Side-chain replacements in a nanobody against a PilZ domain

The target is a PilZ domain-containing protein from Bacillaceae.

Target sequence: MYYKRNESYRFVFHQPVAGKLTRSETYSKVTTDVEVLDVSNQGAKLFCPNTVNLKKHTNIFLSFRLNTALFQAAGVIVWIKKYPRSCELGVHLNTDEEYKESMTRELKQIAKKATKNK

Starting nanobody, numbered sequentially rather than by an antibody scheme: QVQLQESGGGLVQAGDSLRLSCAASGRIDSNSVLGWFRQAPGKEREFVAASGNYNNYADSVKGRFTISRNNAKNTVYLQMNSLKPEDTAVYYCVAFVPDDGSGSRFGGLDDYWGQGTQVTVSS

This is the structural model for those sequences.
Amino acid sequence: MYYKRNESYRFVFHQPVAGKLTRSETYSKVTTDVEVLDVSNQGAKLFCPNTVNLKKHTNIFLSFRLNTALFQAAGVIVWIKKYPRSCELGVHLNTDEEYKESMTRELKQIAKKATKNK
Amino acid sequence: QVQLQESGGGLVQAGDSLRLSCAASGRIDSNSVLGWFRQAPGKEREFVAASGNYNNYADSVKGRFTISRNNAKNTVYLQMNSLKPEDTAVYYCVAFVPDDGSGSRFGGLDDYWGQGTQVTVSS
């Protein structure tokens, strides 16, 4: 059953992509290091190697780098899978055409190198 | 290291405009993301706008706020038009900067935050 995911298609990275997840907090550091496991035009799957108090429907801002290009988008957590000392997150991202064009360009380069690599 | 200094906050009436500035210094260039978050009294800090290879806006500010930057001065601006009482908040400048780590195409980011500038919009 595919109801846990909002994306129709995604690009899965062979090596996780380092990123920053920013969410609202009253009196503490608002960013957390994450790994971007996959992306689509309007979503991402993230791994958070630390336990944080994250909730479904929390508004977030995600930033990460593909090749030399920095990407950023606001979004919302749509699902969480918790582990003892980490979690996985599915996020929906509010993206526009500039985001999508840049993403397509960078993912093509990454896919090209992955098929060449033995 | 990056240092961020906000300016331009103040007290205005609903419907007025205000322009915030954030001067960035240190290891920052045109490949960095510069942006704004805000925190209203009793609420959590929320995203407002960011500028990198492209610009992003929170839905609540689209069409009213415009982010721009001057890369020669490493300065980002937030032009806030048609201000509403709900825009009242401390506005924080943020920078996301590629770390100076390995040569990986999947390199990490460092984040830097300013001390904030108060914007108050009276009805």

All structures and binding outcomes here are computed predictions, untested by experiment.

Should the binder carry Tyr54Glu and Leu109Tyr, its predicted affinity will fall sharply. In CDR2, Tyr54 hydrogen-bonds to target Gln72 and rests against Phe71, Glu98 and Tyr99. In CDR3, Leu109 lies against target Lys20, Ser63, Phe64 and Leu70. The mutant has no reliable pose. Charge repulsion from Glu98 or crowding at 109 could be responsible.

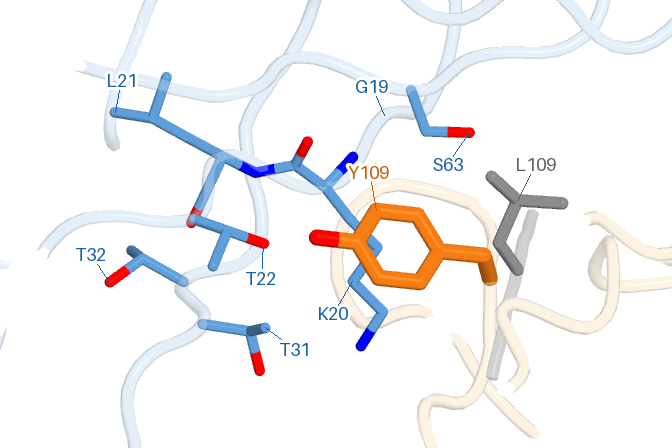
Leu109Tyr overlaid on the earlier pose near target Lys20, Thr31 and Ser63, with the old side chain gray, the new orange and target residues blue. The close-ups each come from a single predicted structure, whose polar contacts are dashed; a bond that most other predictions lack is treated as absent in the text.

The Asn55Arg and Arg105Pro mutant should bind more tightly than the starting design, and becomes the incumbent. CDR2 position 55 only grazes target Asp96 and Glu98 with either residue. In CDR3, Arg105 has no lasting contact, whereas Pro105 meets target Asn67 and Ile110, and neighboring Phe106 reaches target Gln15. Proline may steady the loop, though neither replacement is tested alone.

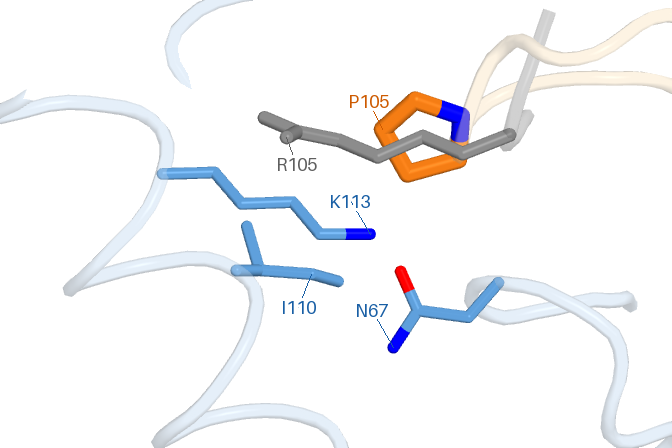
Arg105Pro with target Asn67, Ile110 and Lys113.

The Asn31Arg replacement in CDR1 boosts predicted affinity and is carried forward. Asn31 only brushes target Thr68 and Leu70. The arginine sits near the like charge of target Arg65, and binder Pro105 loses its contact with Asn67, so the contacts do not explain the gain.

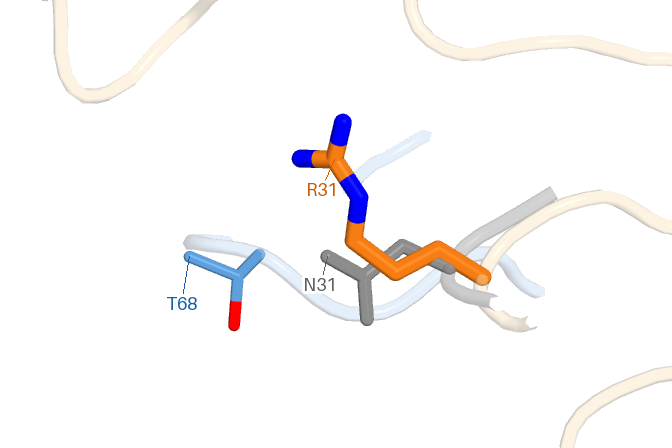
Asn31Arg with target Thr68.

With Asp110Glu and Asp111Glu in CDR3, affinity is expected to drop steeply. Position 110 hardly engages the target either way. Asp111 forms a salt bridge with target Lys20 and a hydrogen bond with Thr31; Glu111 gives up both and pairs with Lys29. The charges are unchanged, which suggests that side-chain length matters here.

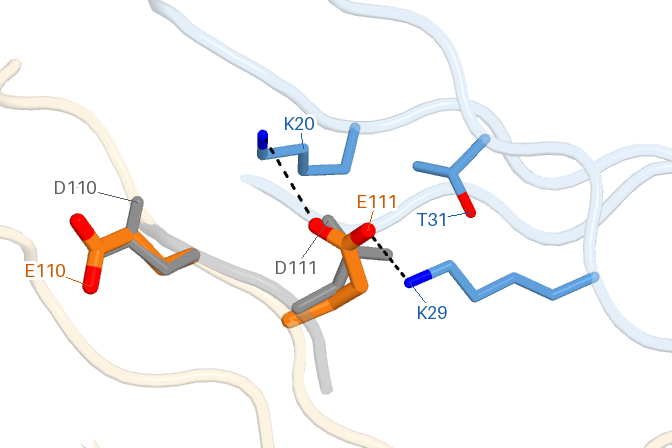
Asp110Glu and Asp111Glu with target Lys20, Lys29 and Thr31.

The Leu109Arg mutant should bind far less tightly than the incumbent. Leucine fits against target Gly19, Lys20, Ser63, Phe64 and Leu70, while arginine yields no dependable pose. A long, positive side chain probably suits neither this partly nonpolar patch nor the charge of Lys20.

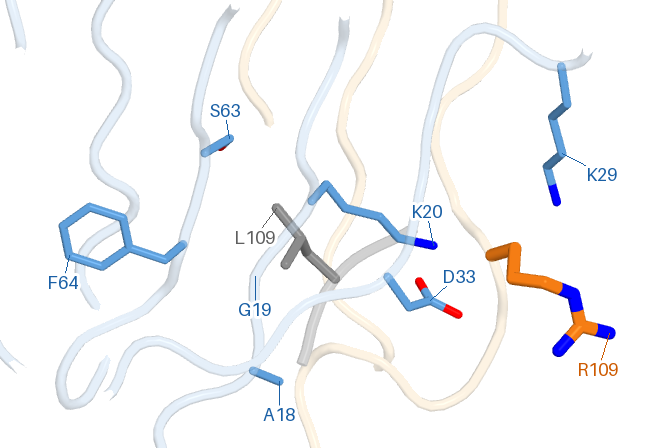
Leu109Arg overlaid on the earlier pose near target Gly19, Lys20, Ser63 and Phe64.

Together, Ala50Ser and Leu109Val severely compromise predicted affinity. In CDR2, Ala50 touches target Phe61, a contact the more polar serine loses. The shorter Val109 keeps target Lys20, Phe64 and Leu70 but misses Gly19 and Ser63. Binder Asn53 and Asn56 also lose hydrogen bonds, and a new salt bridge from Asp100 to target Arg65 apparently cannot compensate.

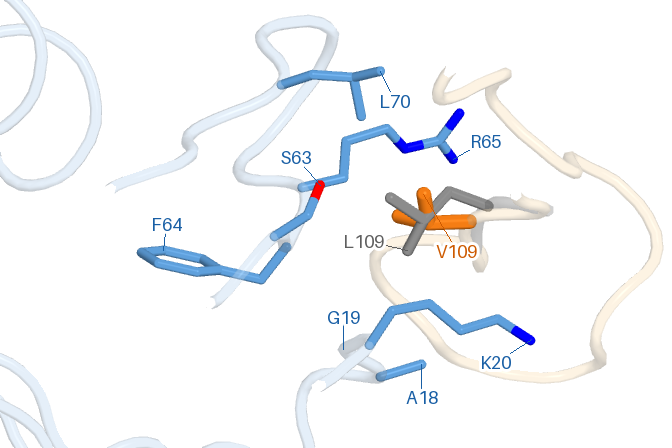
Leu109Val with target Gly19, Lys20, Ser63, Phe64 and Leu70.

Should the binder carry Asp111Phe, its modelled affinity will plunge. No credible pose emerges. Phenylalanine can make neither the salt bridge to target Lys20 nor the side-chain hydrogen bond to Thr31. Taken with the glutamate mutant, this points to a need for a short acidic residue.

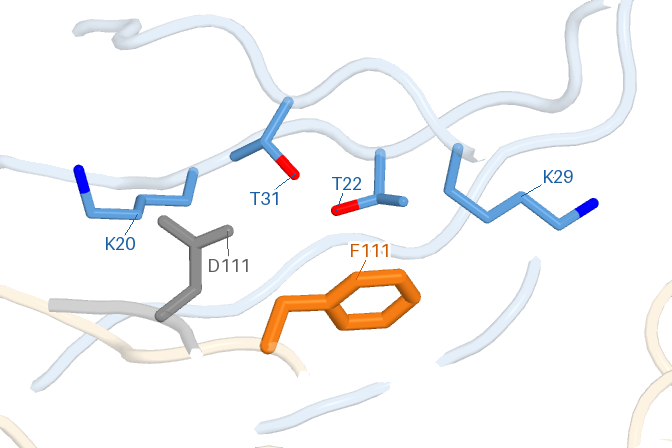
Asp111Phe with target Lys20, Thr22, Lys29 and Thr31.

The Asn53Phe and Phe96Asp mutant is expected to bind much more weakly than the incumbent. Asn53 in CDR2 hydrogen-bonds to the backbone of target Leu70, and Phe96 in CDR3 covers target Lys20, Phe61 and Ser63. The mutant cannot be placed with confidence. It removes a polar group at one site and puts a charge beside an aromatic ring at the other, and either could be costly.

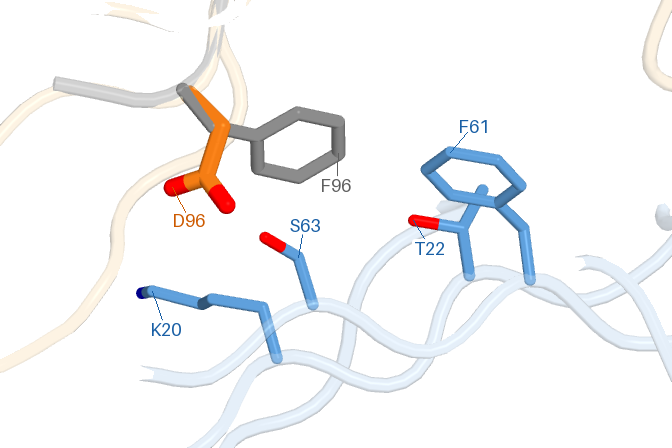
Phe96Asp overlaid on the earlier pose near target Lys20, Phe61 and Ser63.

Pairing Phe96Leu with Gly108Ala in CDR3 greatly reduces predicted affinity. Leu96 retains target Phe61 but loses Lys20 and Ser63, while position 108 remains peripheral. Binder Phe37 and Ala50 lose contacts with target Thr22 and Phe61, respectively. Leucine may cover too little surface, although replacing a flexible glycine could also strain the loop.

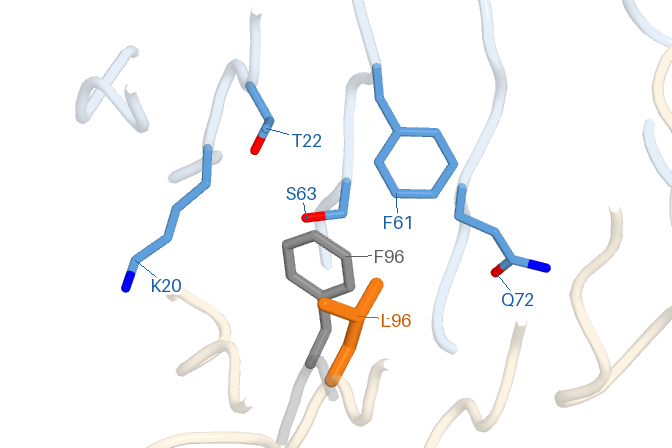
Phe96Leu with target Lys20, Thr22, Phe61 and Ser63.

If the binder takes Ala50Asp and Gly52Tyr, its computed affinity will fall a long way. Ala50 lies against target Phe61, and Gly52, also in CDR2, skims Gln72. No trustworthy pose remains. Plausibly, aspartate is poorly accommodated against the ring, or tyrosine needs more room than is available.

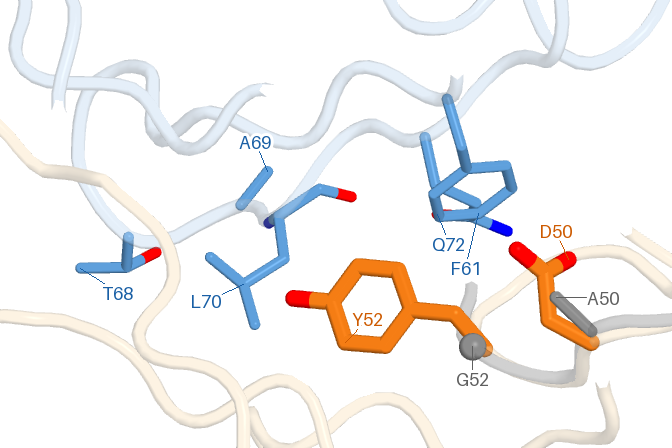
Ala50Asp and Gly52Tyr overlaid on the earlier pose near target Phe61, Leu70 and Gln72.

The Arg31Trp and Gly52Leu mutant should bind far more weakly than the incumbent. Arg31 lies near target Arg65 and Gly52 makes only glancing contact with Gln72, yet exchanging them for larger hydrophobic residues leaves no convincing pose. A position with few contacts does not necessarily have space to fill.

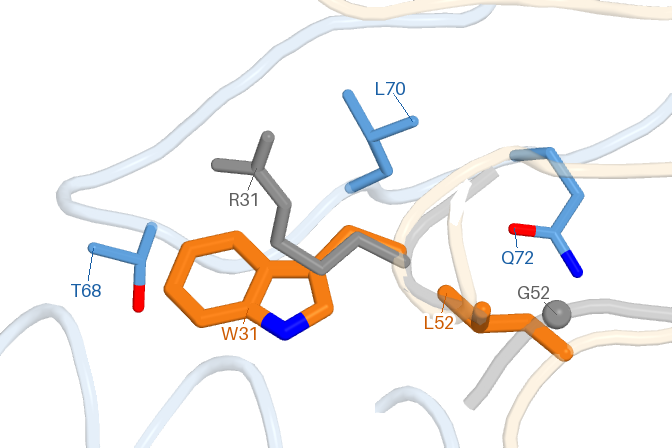
Arg31Trp and Gly52Leu overlaid on the earlier pose near target Thr68, Leu70 and Gln72.

The combination of Arg55Tyr and Phe96Trp cuts predicted affinity heavily. The pose becomes uncertain. Tyr55 removes a positive charge loosely associated with target Asp96 and Glu98, and tryptophan may overfill the phenylalanine's place on target Lys20, Phe61 and Ser63. The two effects cannot be separated.

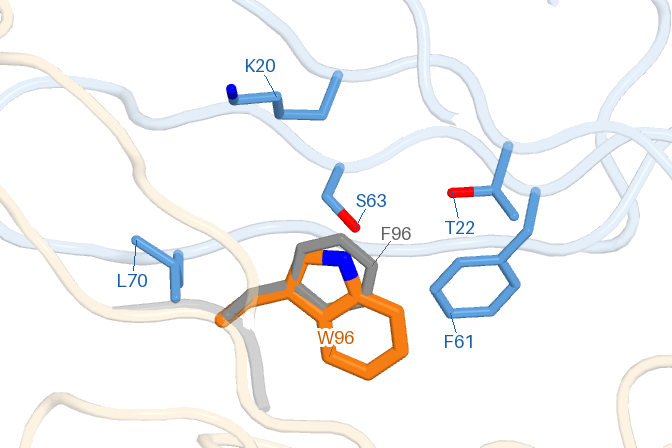
Phe96Trp with target Lys20, Phe61, Ser63 and Leu70.

Given Asn53Ser and Pro105Asp, the binder is predicted to lose much of its affinity. Ser53 lacks the hydrogen bond to the backbone of target Leu70. Pro105 now only grazes target Asn67, whereas Asp105 makes a backbone hydrogen bond to it and a salt bridge to Lys113. However, the pose shifts and binder Leu109 leaves target Gly19, so these new bonds may come at the expense of the overall fit.

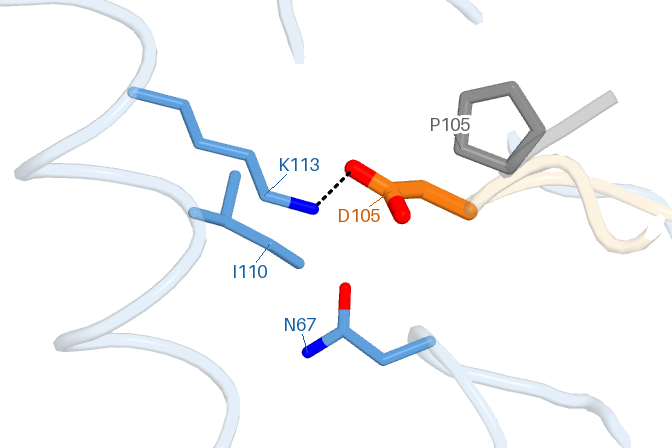
Pro105Asp with target Asn67, Ile110 and Lys113.

The Gly52Tyr mutant should bind less tightly than the incumbent. Where glycine skims target Gln72, tyrosine gains a contact with Leu70. But binder Asn53 loses its hydrogen bond to that residue, and Tyr54 leaves target Phe71. The added bulk seems to displace its CDR2 neighbors, consistent with both earlier mutants at 52.

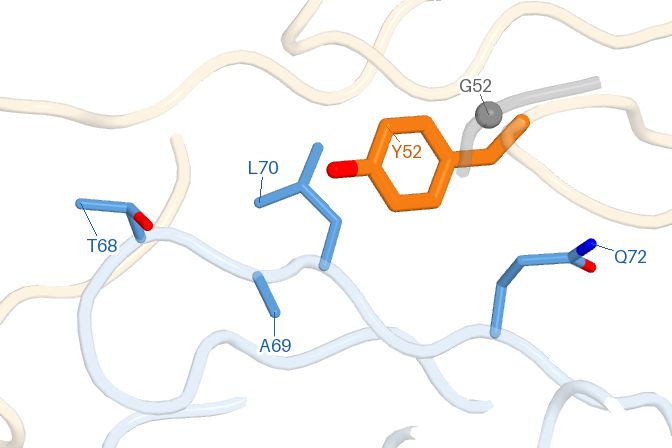
Gly52Tyr with target Thr68, Ala69, Leu70 and Gln72.

The CDR3 replacements Pro98Leu and Phe106Tyr raise predicted affinity, giving a new incumbent. Leu98 keeps proline's contacts with target Arg65 and Leu70. Phe106 touches target Gln15 and Val17; Tyr106 adds Pro16, Ile110 and a backbone-to-backbone hydrogen bond with Asn67. Binder Asp100 forms a salt bridge with Arg65, and Arg31 is no longer near that charge. Better seating of CDR3 appears to outweigh the loss of the Asn53 hydrogen bond, though neither replacement can be credited alone.

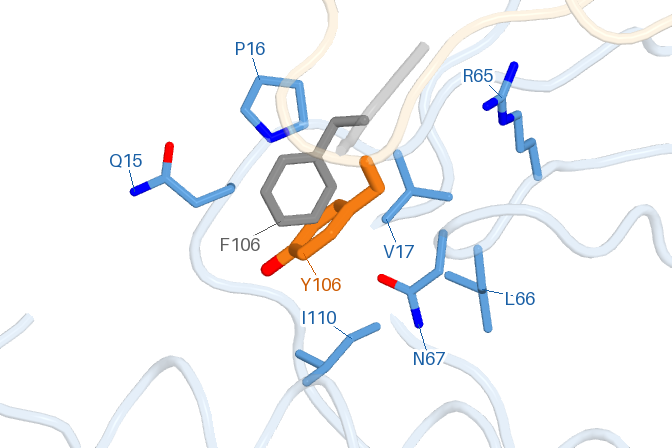
Phe106Tyr with target Gln15, Pro16, Val17, Asn67 and Ile110.

Should the binder carry Tyr106Asn, its predicted affinity will collapse. Tyrosine spans target Gln15, Pro16, Val17 and Ile110, and no reliable pose is found with asparagine. The backbone could in principle still bond to target Asn67, so the missing ring is the likelier cause.

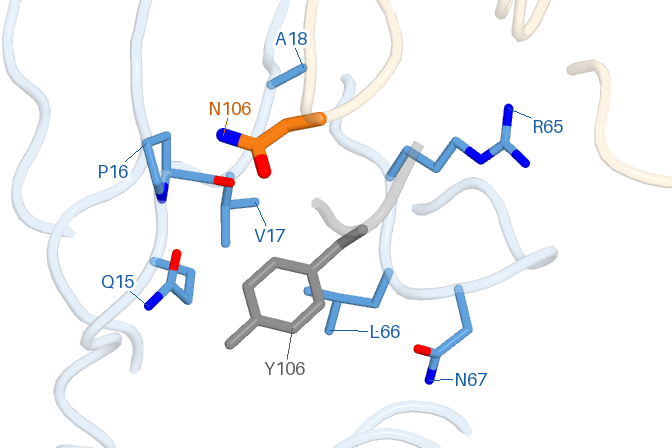
Tyr106Asn overlaid on the earlier pose near target Gln15, Pro16, Val17 and Asn67.

The Tyr54Ile mutant should bind much less tightly than the incumbent. Isoleucine keeps target Glu98 and Tyr99 and a hydrogen bond from its own backbone to Gln72, but loses the packing against Gln72 and the bond to that residue's backbone. Farther off, binder Pro105 leaves target Gln15 and Pro16. Hydrophobicity alone seems a poor substitute for tyrosine's shape and hydrogen bonding.

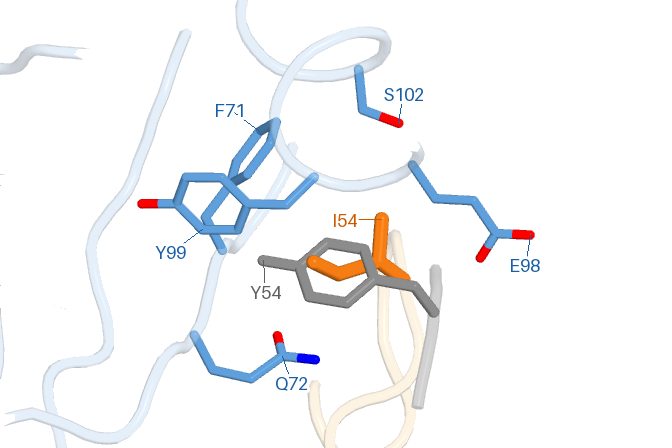
Tyr54Ile with target Gln72, Glu98 and Tyr99.

Introducing Arg31Leu and Ser104Tyr strongly compromises predicted affinity. Position 31 stays marginal, beside target Thr68 and Leu70. In CDR3, Ser104 only brushes target Ala18, while Tyr104 lies against Pro16, Ala18 and Glu35. Binder Asn53 regains its hydrogen bond, but Tyr106 loses target Gln15 and its bond to Asn67. The new ring may unseat Tyr106, and the loss of Arg31 may also contribute.

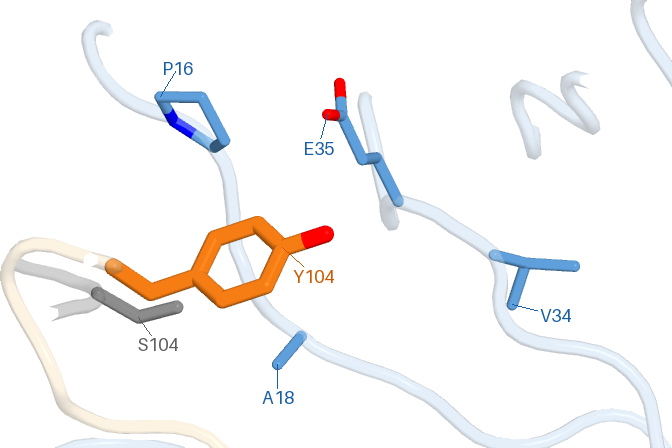
Ser104Tyr with target Pro16, Ala18, Val34 and Glu35.

The best design carries Asn31Arg, Asn55Arg, Pro98Leu, Arg105Pro and Phe106Tyr. It has a confidently modelled interface and is predicted to bind far better than the starting nanobody.

Its sequence: QVQLQESGGGLVQAGDSLRLSCAASGRIDSRSVLGWFRQAPGKEREFVAASGNYRNYADSVKGRFTISRNNAKNTVYLQMNSLKPEDTAVYYCVAFVLDDGSGSPYGGLDDYWGQGTQVTVSS

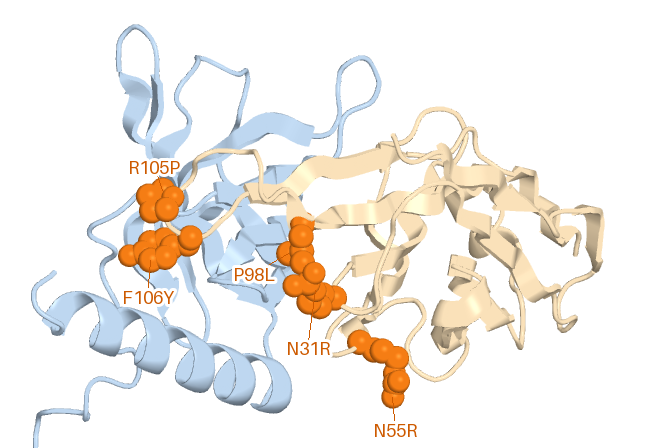
The final complex, with the target pale blue, the binder pale orange and side chains that differ from the start as orange spheres.

Against this target, the predictions favor closely fitted hydrophobic residues on the strands: binder Leu109 beside target Phe64 and Leu70, and Phe96 and a small Ala50 against target Phe61. Framework Phe37, Phe47 and Trp113 extend this surface but are never varied. Around it, the predictions favor tyrosine at 54 for target Gln72, Glu98 and Tyr99, an aromatic ring at 106 for target Gln15 to Val17, and a short acid at 111 for target Lys20 and Thr31. Leu98 and Pro105 accompany the better-seated CDR3, where Asp100 pairs with target Arg65. Arginine is favored at 31, for reasons that remain unclear.

The predictions argue most directly against bulk at 52, arginine at 109, phenylalanine at 111 and removal of the rings at 54 or 106. Paired replacements also counsel caution over changing 50 or 96, or enlarging 104. A new contact appears to be worth little if it dislodges those that already hold the binder in place.